Side-chain changes in a minibinder directed at an LptE family protein

The target was an LptE family protein from Cytophagales, with the sequence: MKLTSRIALLTVLLTGIVTSCGKYSFTGISIDYNVVKTLSISTFFNDSGGGPPNISQLFTEEIKDYFQQNSELALVNYDGDLQLEGAITGYRLRPVAPTASADAVTSTGSLQRLEIVVKASFFHTKDEEQSYSNKSFTFFADYDPNEQSLTAAEPELIDIIFEQIIFDIFNASVANW

The starting binder was a 72-residue miniprotein, with the sequence: MSKEEKFKKKVRKKIEEILEKYKDKDVENLPIELRIEDGKPRVYILTKPDLVEVALEIFRMVREESKEFLAQ

The site on the target combined a strand, running from F139 to Y143, with nearby loops and a helical surface. That surface presented the acidic residues E156, D159, E163 and D168 among the hydrophobic L157, I160 and F167. All structures and binding effects described here were computed and would need confirming by experiment. Each variant was made from the best design so far, termed the baseline.

The first change, Y44F, removed the hydroxyl from a tyrosine in the binder's second strand that lay against target F139 and F140. Binding was tentatively predicted to be reduced. The variant could not be placed reliably on the target, and the tyrosine's contacts did not explain why its hydroxyl should matter.

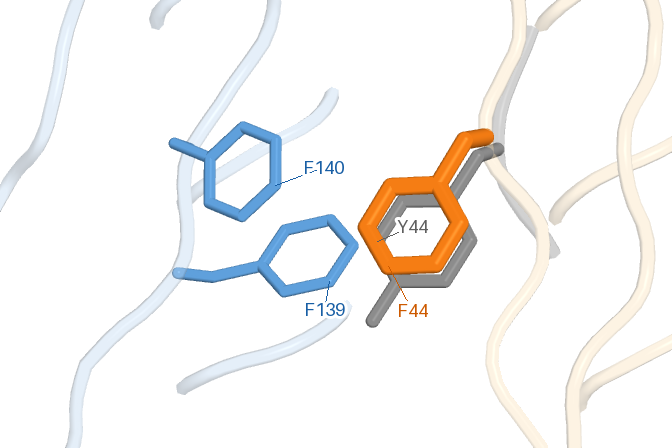
Y44F beside target F139 and F140, with the old side chain in gray, the new one in orange and target residues in blue. These views use one predicted model apiece and draw its polar contacts as dashes; the text counts only contacts that most of the models share.

In the binder's second helix, K67R altered a lysine that rested on target F167 and W177. Owing to this change, the modelled interaction was undermined. No dependable binding arrangement emerged. Since the charge was conserved, the broader guanidinium group may have suited this aromatic patch less well.

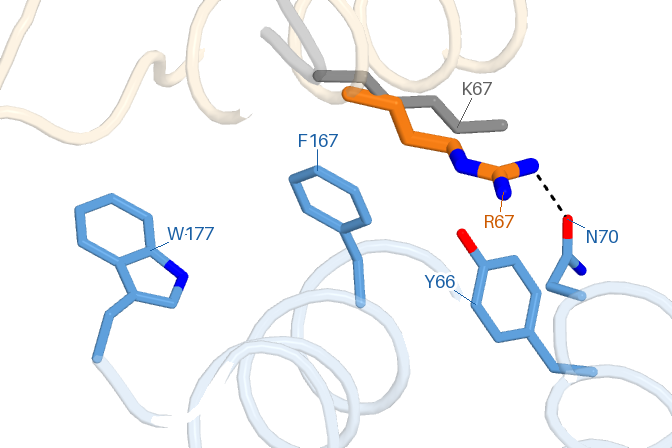
K67R with target Y66, N70, F167 and W177.

One helical turn earlier, R63A shortened a binder arginine that also lay against target F167. The change compromised predicted affinity. Alanine still touched F167, but binder S66 no longer did, suggesting that the long side chain helped seat this part of the helix.

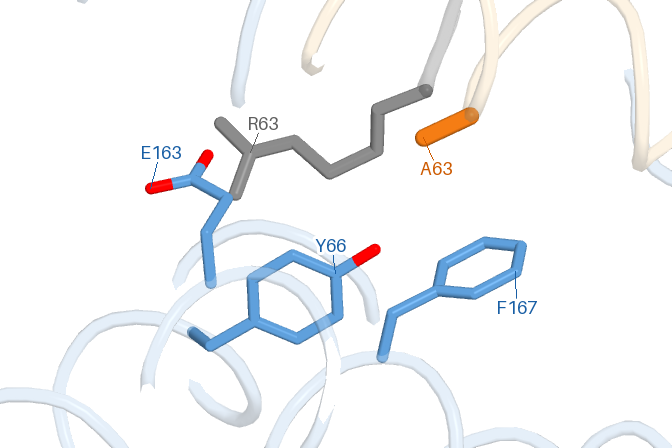
R63A with target Y66, E163 and F167.

Y44D put aspartate in place of the binder tyrosine that contacted target F139 and F140. In short, much worse binding was expected. The complex could not be modelled with confidence, and a small, charged group would probably be a poor partner for those rings. As phenylalanine had also fallen short, the position appeared to favor the complete tyrosine side chain.

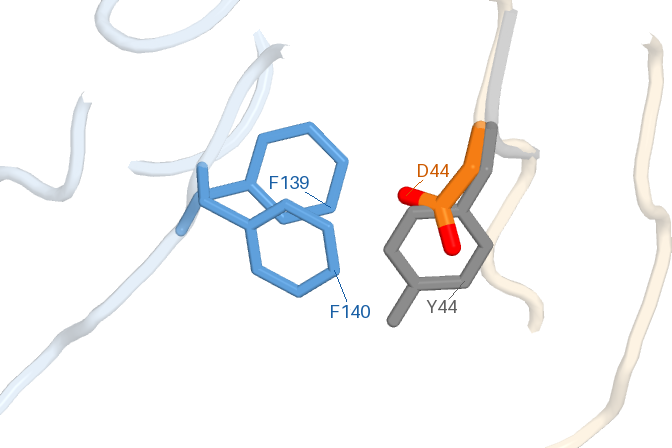
Y44D, superimposed on the earlier design's pose, with target F139 and F140.

L56K introduced lysine in the binder's second helix, where leucine had only grazed target D159 and I160. Versus the baseline, this variant was predicted to be much the stronger binder, and it became the new baseline. K56 formed salt bridges with target E156 and D159 and lay against the latter. Elsewhere, binder R63 gained contact with target E163 and Q164, including a hydrogen bond to Q164, while binder R42 lost its contact with Q164. The gain probably arose from placing a flexible, positive side chain beside acids that leucine could not pair with.

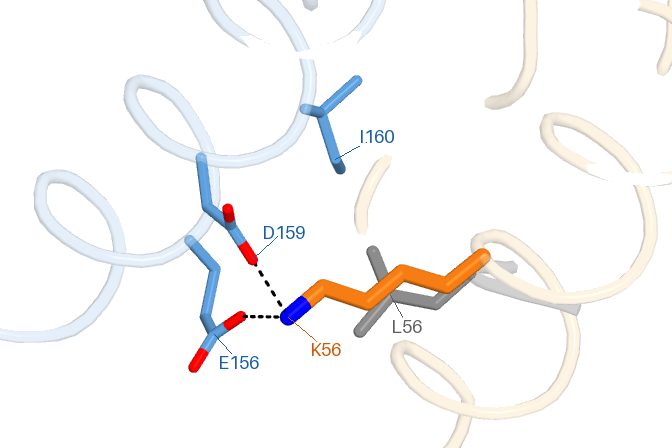
L56K with target E156, D159 and I160.

In the loop before that helix, K48I replaced a binder lysine that formed a salt bridge with target E147. Binding after this change was, by prediction, greatly reduced. No reliable placement was found. Isoleucine cannot form an ion pair, so the loop may have lost an important anchor.

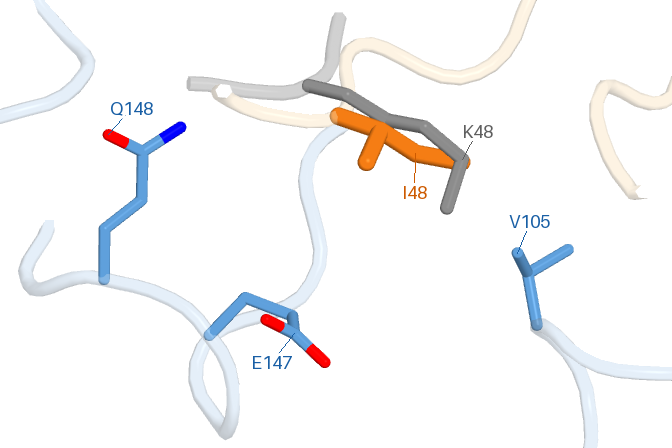
K48I with target V105, E147 and Q148.

F59Y added a hydroxyl to a ring in the binder's second helix that sat against target F139 and I160. With this change the modelled interaction was reinforced, and Y59 joined K56 in the baseline. Tyrosine kept the same partners, while binder K67 lost contact with target W177. No new hydrogen bond was evident for the hydroxyl, so the contacts left the gain unexplained.

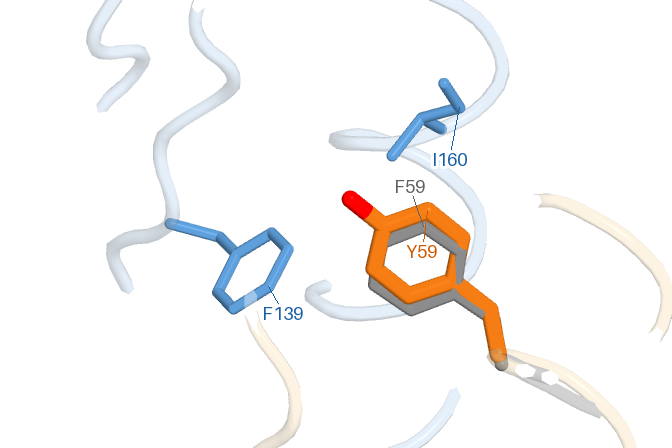
F59Y with target F139 and I160.

I45R altered a residue in the binder's second strand that made only glancing contact with target D142. The change severely compromised predicted affinity, leaving no well-defined complex. The loss of so slight a contact hardly accounted for this. Isoleucine favors strands and may have supported the local fold, or the long, charged arginine may have been difficult to accommodate.

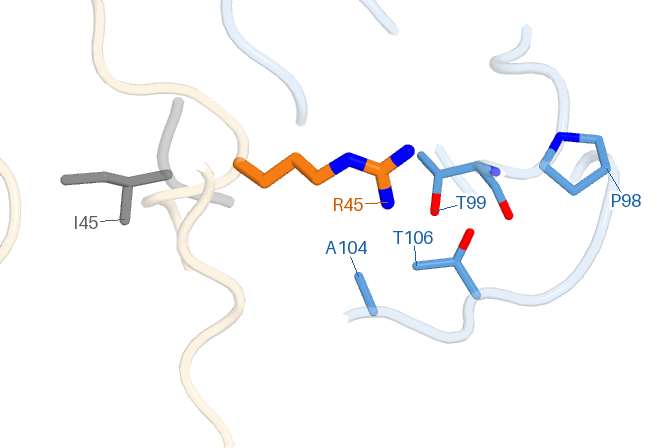
I45R, superimposed on the earlier design's pose, with target P98, T99, A104 and T106.

At the adjacent loop position, L46K replaced a binder leucine nestled against target L111, D142 and Y143. Put briefly, far worse binding was predicted. The variant's position on the target was uncertain. Despite the acidic D142, this spot seemed to call for nonpolar packing, perhaps because partly burying a lysine strips water from its charge.

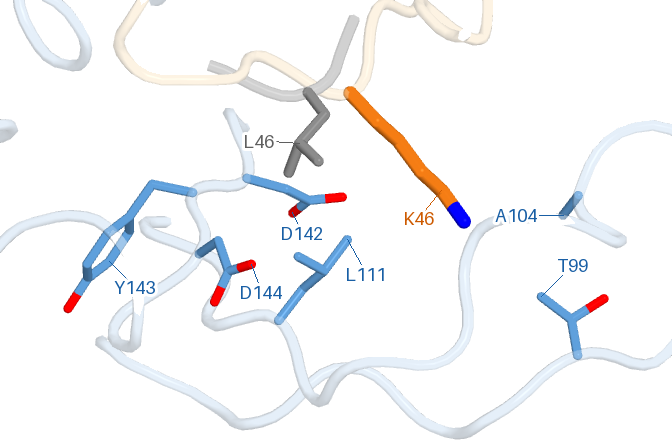
L46K with target L111, D142, Y143 and their neighbours.

K56R exchanged the binder lysine that paired with target E156 and D159 and lay against D159 and I160. Relative to the baseline, the variant was predicted to bind about equally well, and lysine was retained. Arginine preserved the salt bridges but not the packing; binder T47 gained contact with target E156, and binder R63 lost its hydrogen bond to target Q164. Together with the earlier leucine, this suggested that a positive charge within reach of the acids mattered more than its exact shape.

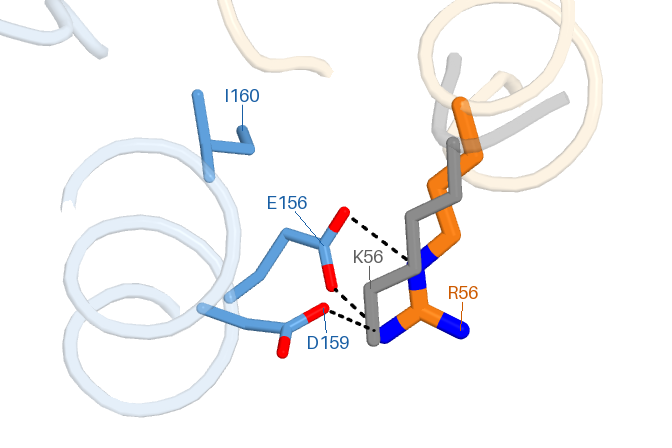
K56R with target E156, D159 and I160.

In the binder's second strand, R42S removed an arginine that leaned on target F139 and formed a salt bridge with target D168. Computed binding after the change was sharply reduced. Serine made no lasting contact, and the binder shifted. Its Y44 left target F139, its T47 lost a backbone hydrogen bond to target Q148, and its K56 no longer paired with target E156. Although binder K67 regained target W177, binder E53 came close to the like-charged target D159. R42 therefore appeared to help hold the whole interface in register.

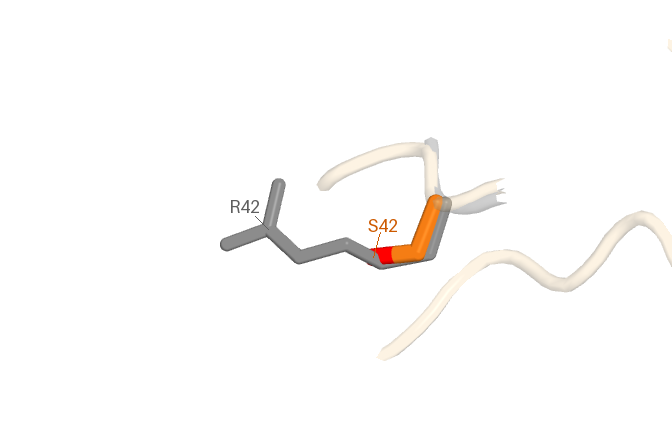
R42S, with the earlier binder superimposed on the variant's pose.

E33D shortened an acidic residue in the binder's first strand that had no persistent contact with the target. The modelled interaction was essentially undisturbed, and the baseline stood. Aspartate likewise found no steady partner, consistent with a conservative change outside the interface.

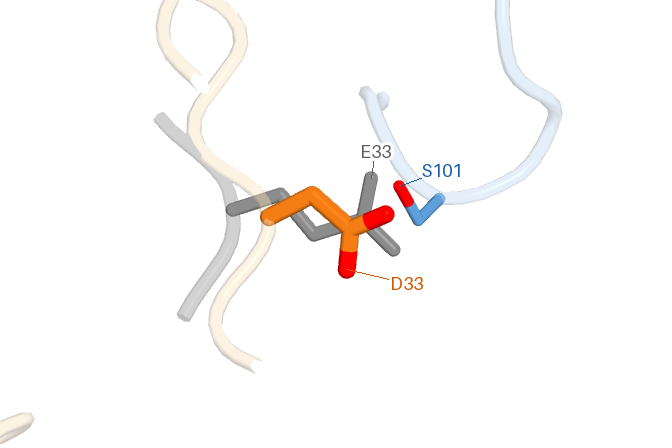
E33D with target S101.

T47I altered a binder loop residue that touched target L157 and was hydrogen-bonded to the backbone of target D142 and, through its own backbone, to target Q148. The change largely spared predicted affinity but was not adopted. Isoleucine kept the bonds made by its backbone and the L157 contact, lost the additional bond to D142, and reached target I160. The extra nonpolar contact may have offset the missing hydroxyl.

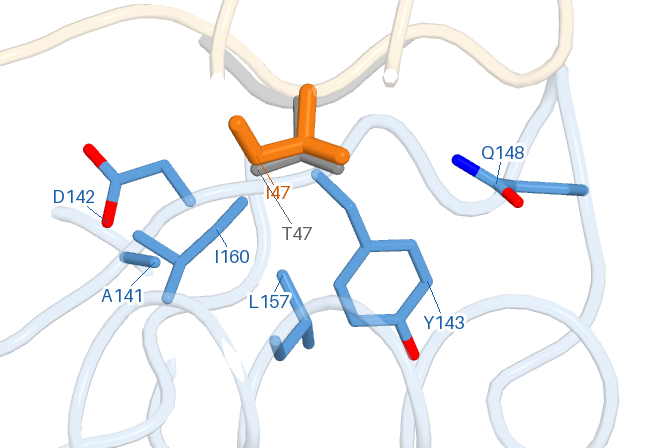
T47I with target D142, Q148, L157, I160 and their neighbours.

K67A truncated the binder lysine that, in this baseline, rested on target F167. Against the baseline, the variant was predicted to be the weaker binder. Alanine lost F167 and merely brushed target T27 and W177. Given the result with arginine, a long but slender side chain seemed to fit best here.

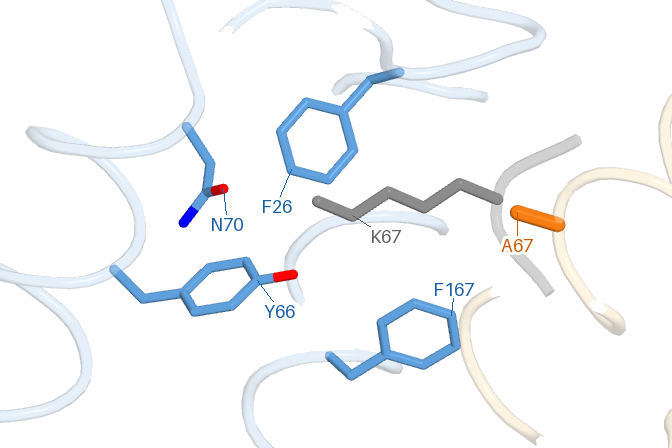
K67A with target F26, Y66, N70 and F167.

D50E lengthened an acidic residue in the binder loop that had no steady partner on the target. Binding was provisionally estimated to be reduced. Glutamate also made no lasting contact, and binder K67 regained target W177; neither observation explained the decline.

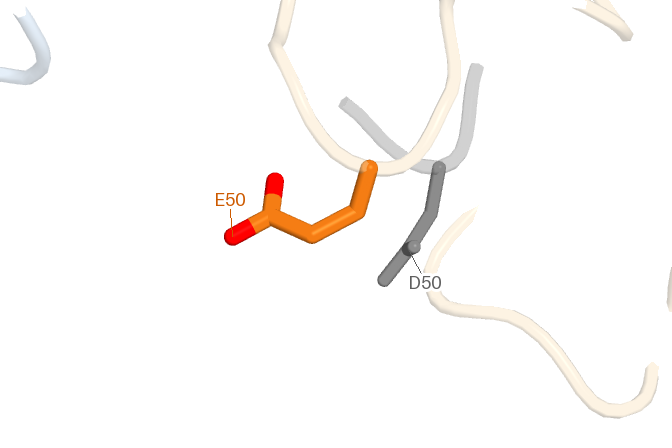
The binder change D50E.

The best design overall carried L56K and F59Y. Its interface was modelled with confidence, and it was predicted to bind far better than the starting design. Its sequence was: MSKEEKFKKKVRKKIEEILEKYKDKDVENLPIELRIEDGKPRVYILTKPDLVEVAKEIYRMVREESKEFLAQ

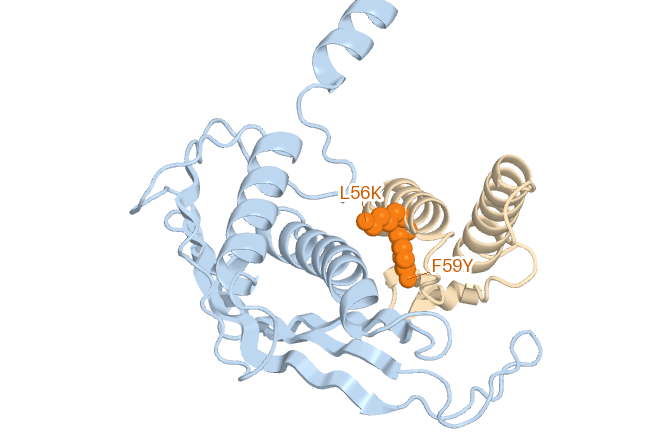
The final complex, with the target in pale blue, the binder in pale orange and the side chains changed by L56K and F59Y as orange spheres.

Taken together, the predictions favored a binder that met the target's acids with long, positive side chains: arginine at 42 for D168, lysine at 48 for E147, and lysine or arginine at 56 for E156 and D159. Binder R63 and the unvaried R60 also paired with target E163. For the hydrophobic surface, they favored tyrosine at 44 and 59 around target F139, leucine at 46 against target L111 and Y143, and the long chains of R63 and K67 over target F167. Binder position 47, which bonded through its backbone, accepted threonine or isoleucine. The predictions argued against introducing charge at 44, 45 or 46, removing it at 42, 48, 63 or 67, and assuming that conservative changes such as Y44F, K67R and D50E would be harmless.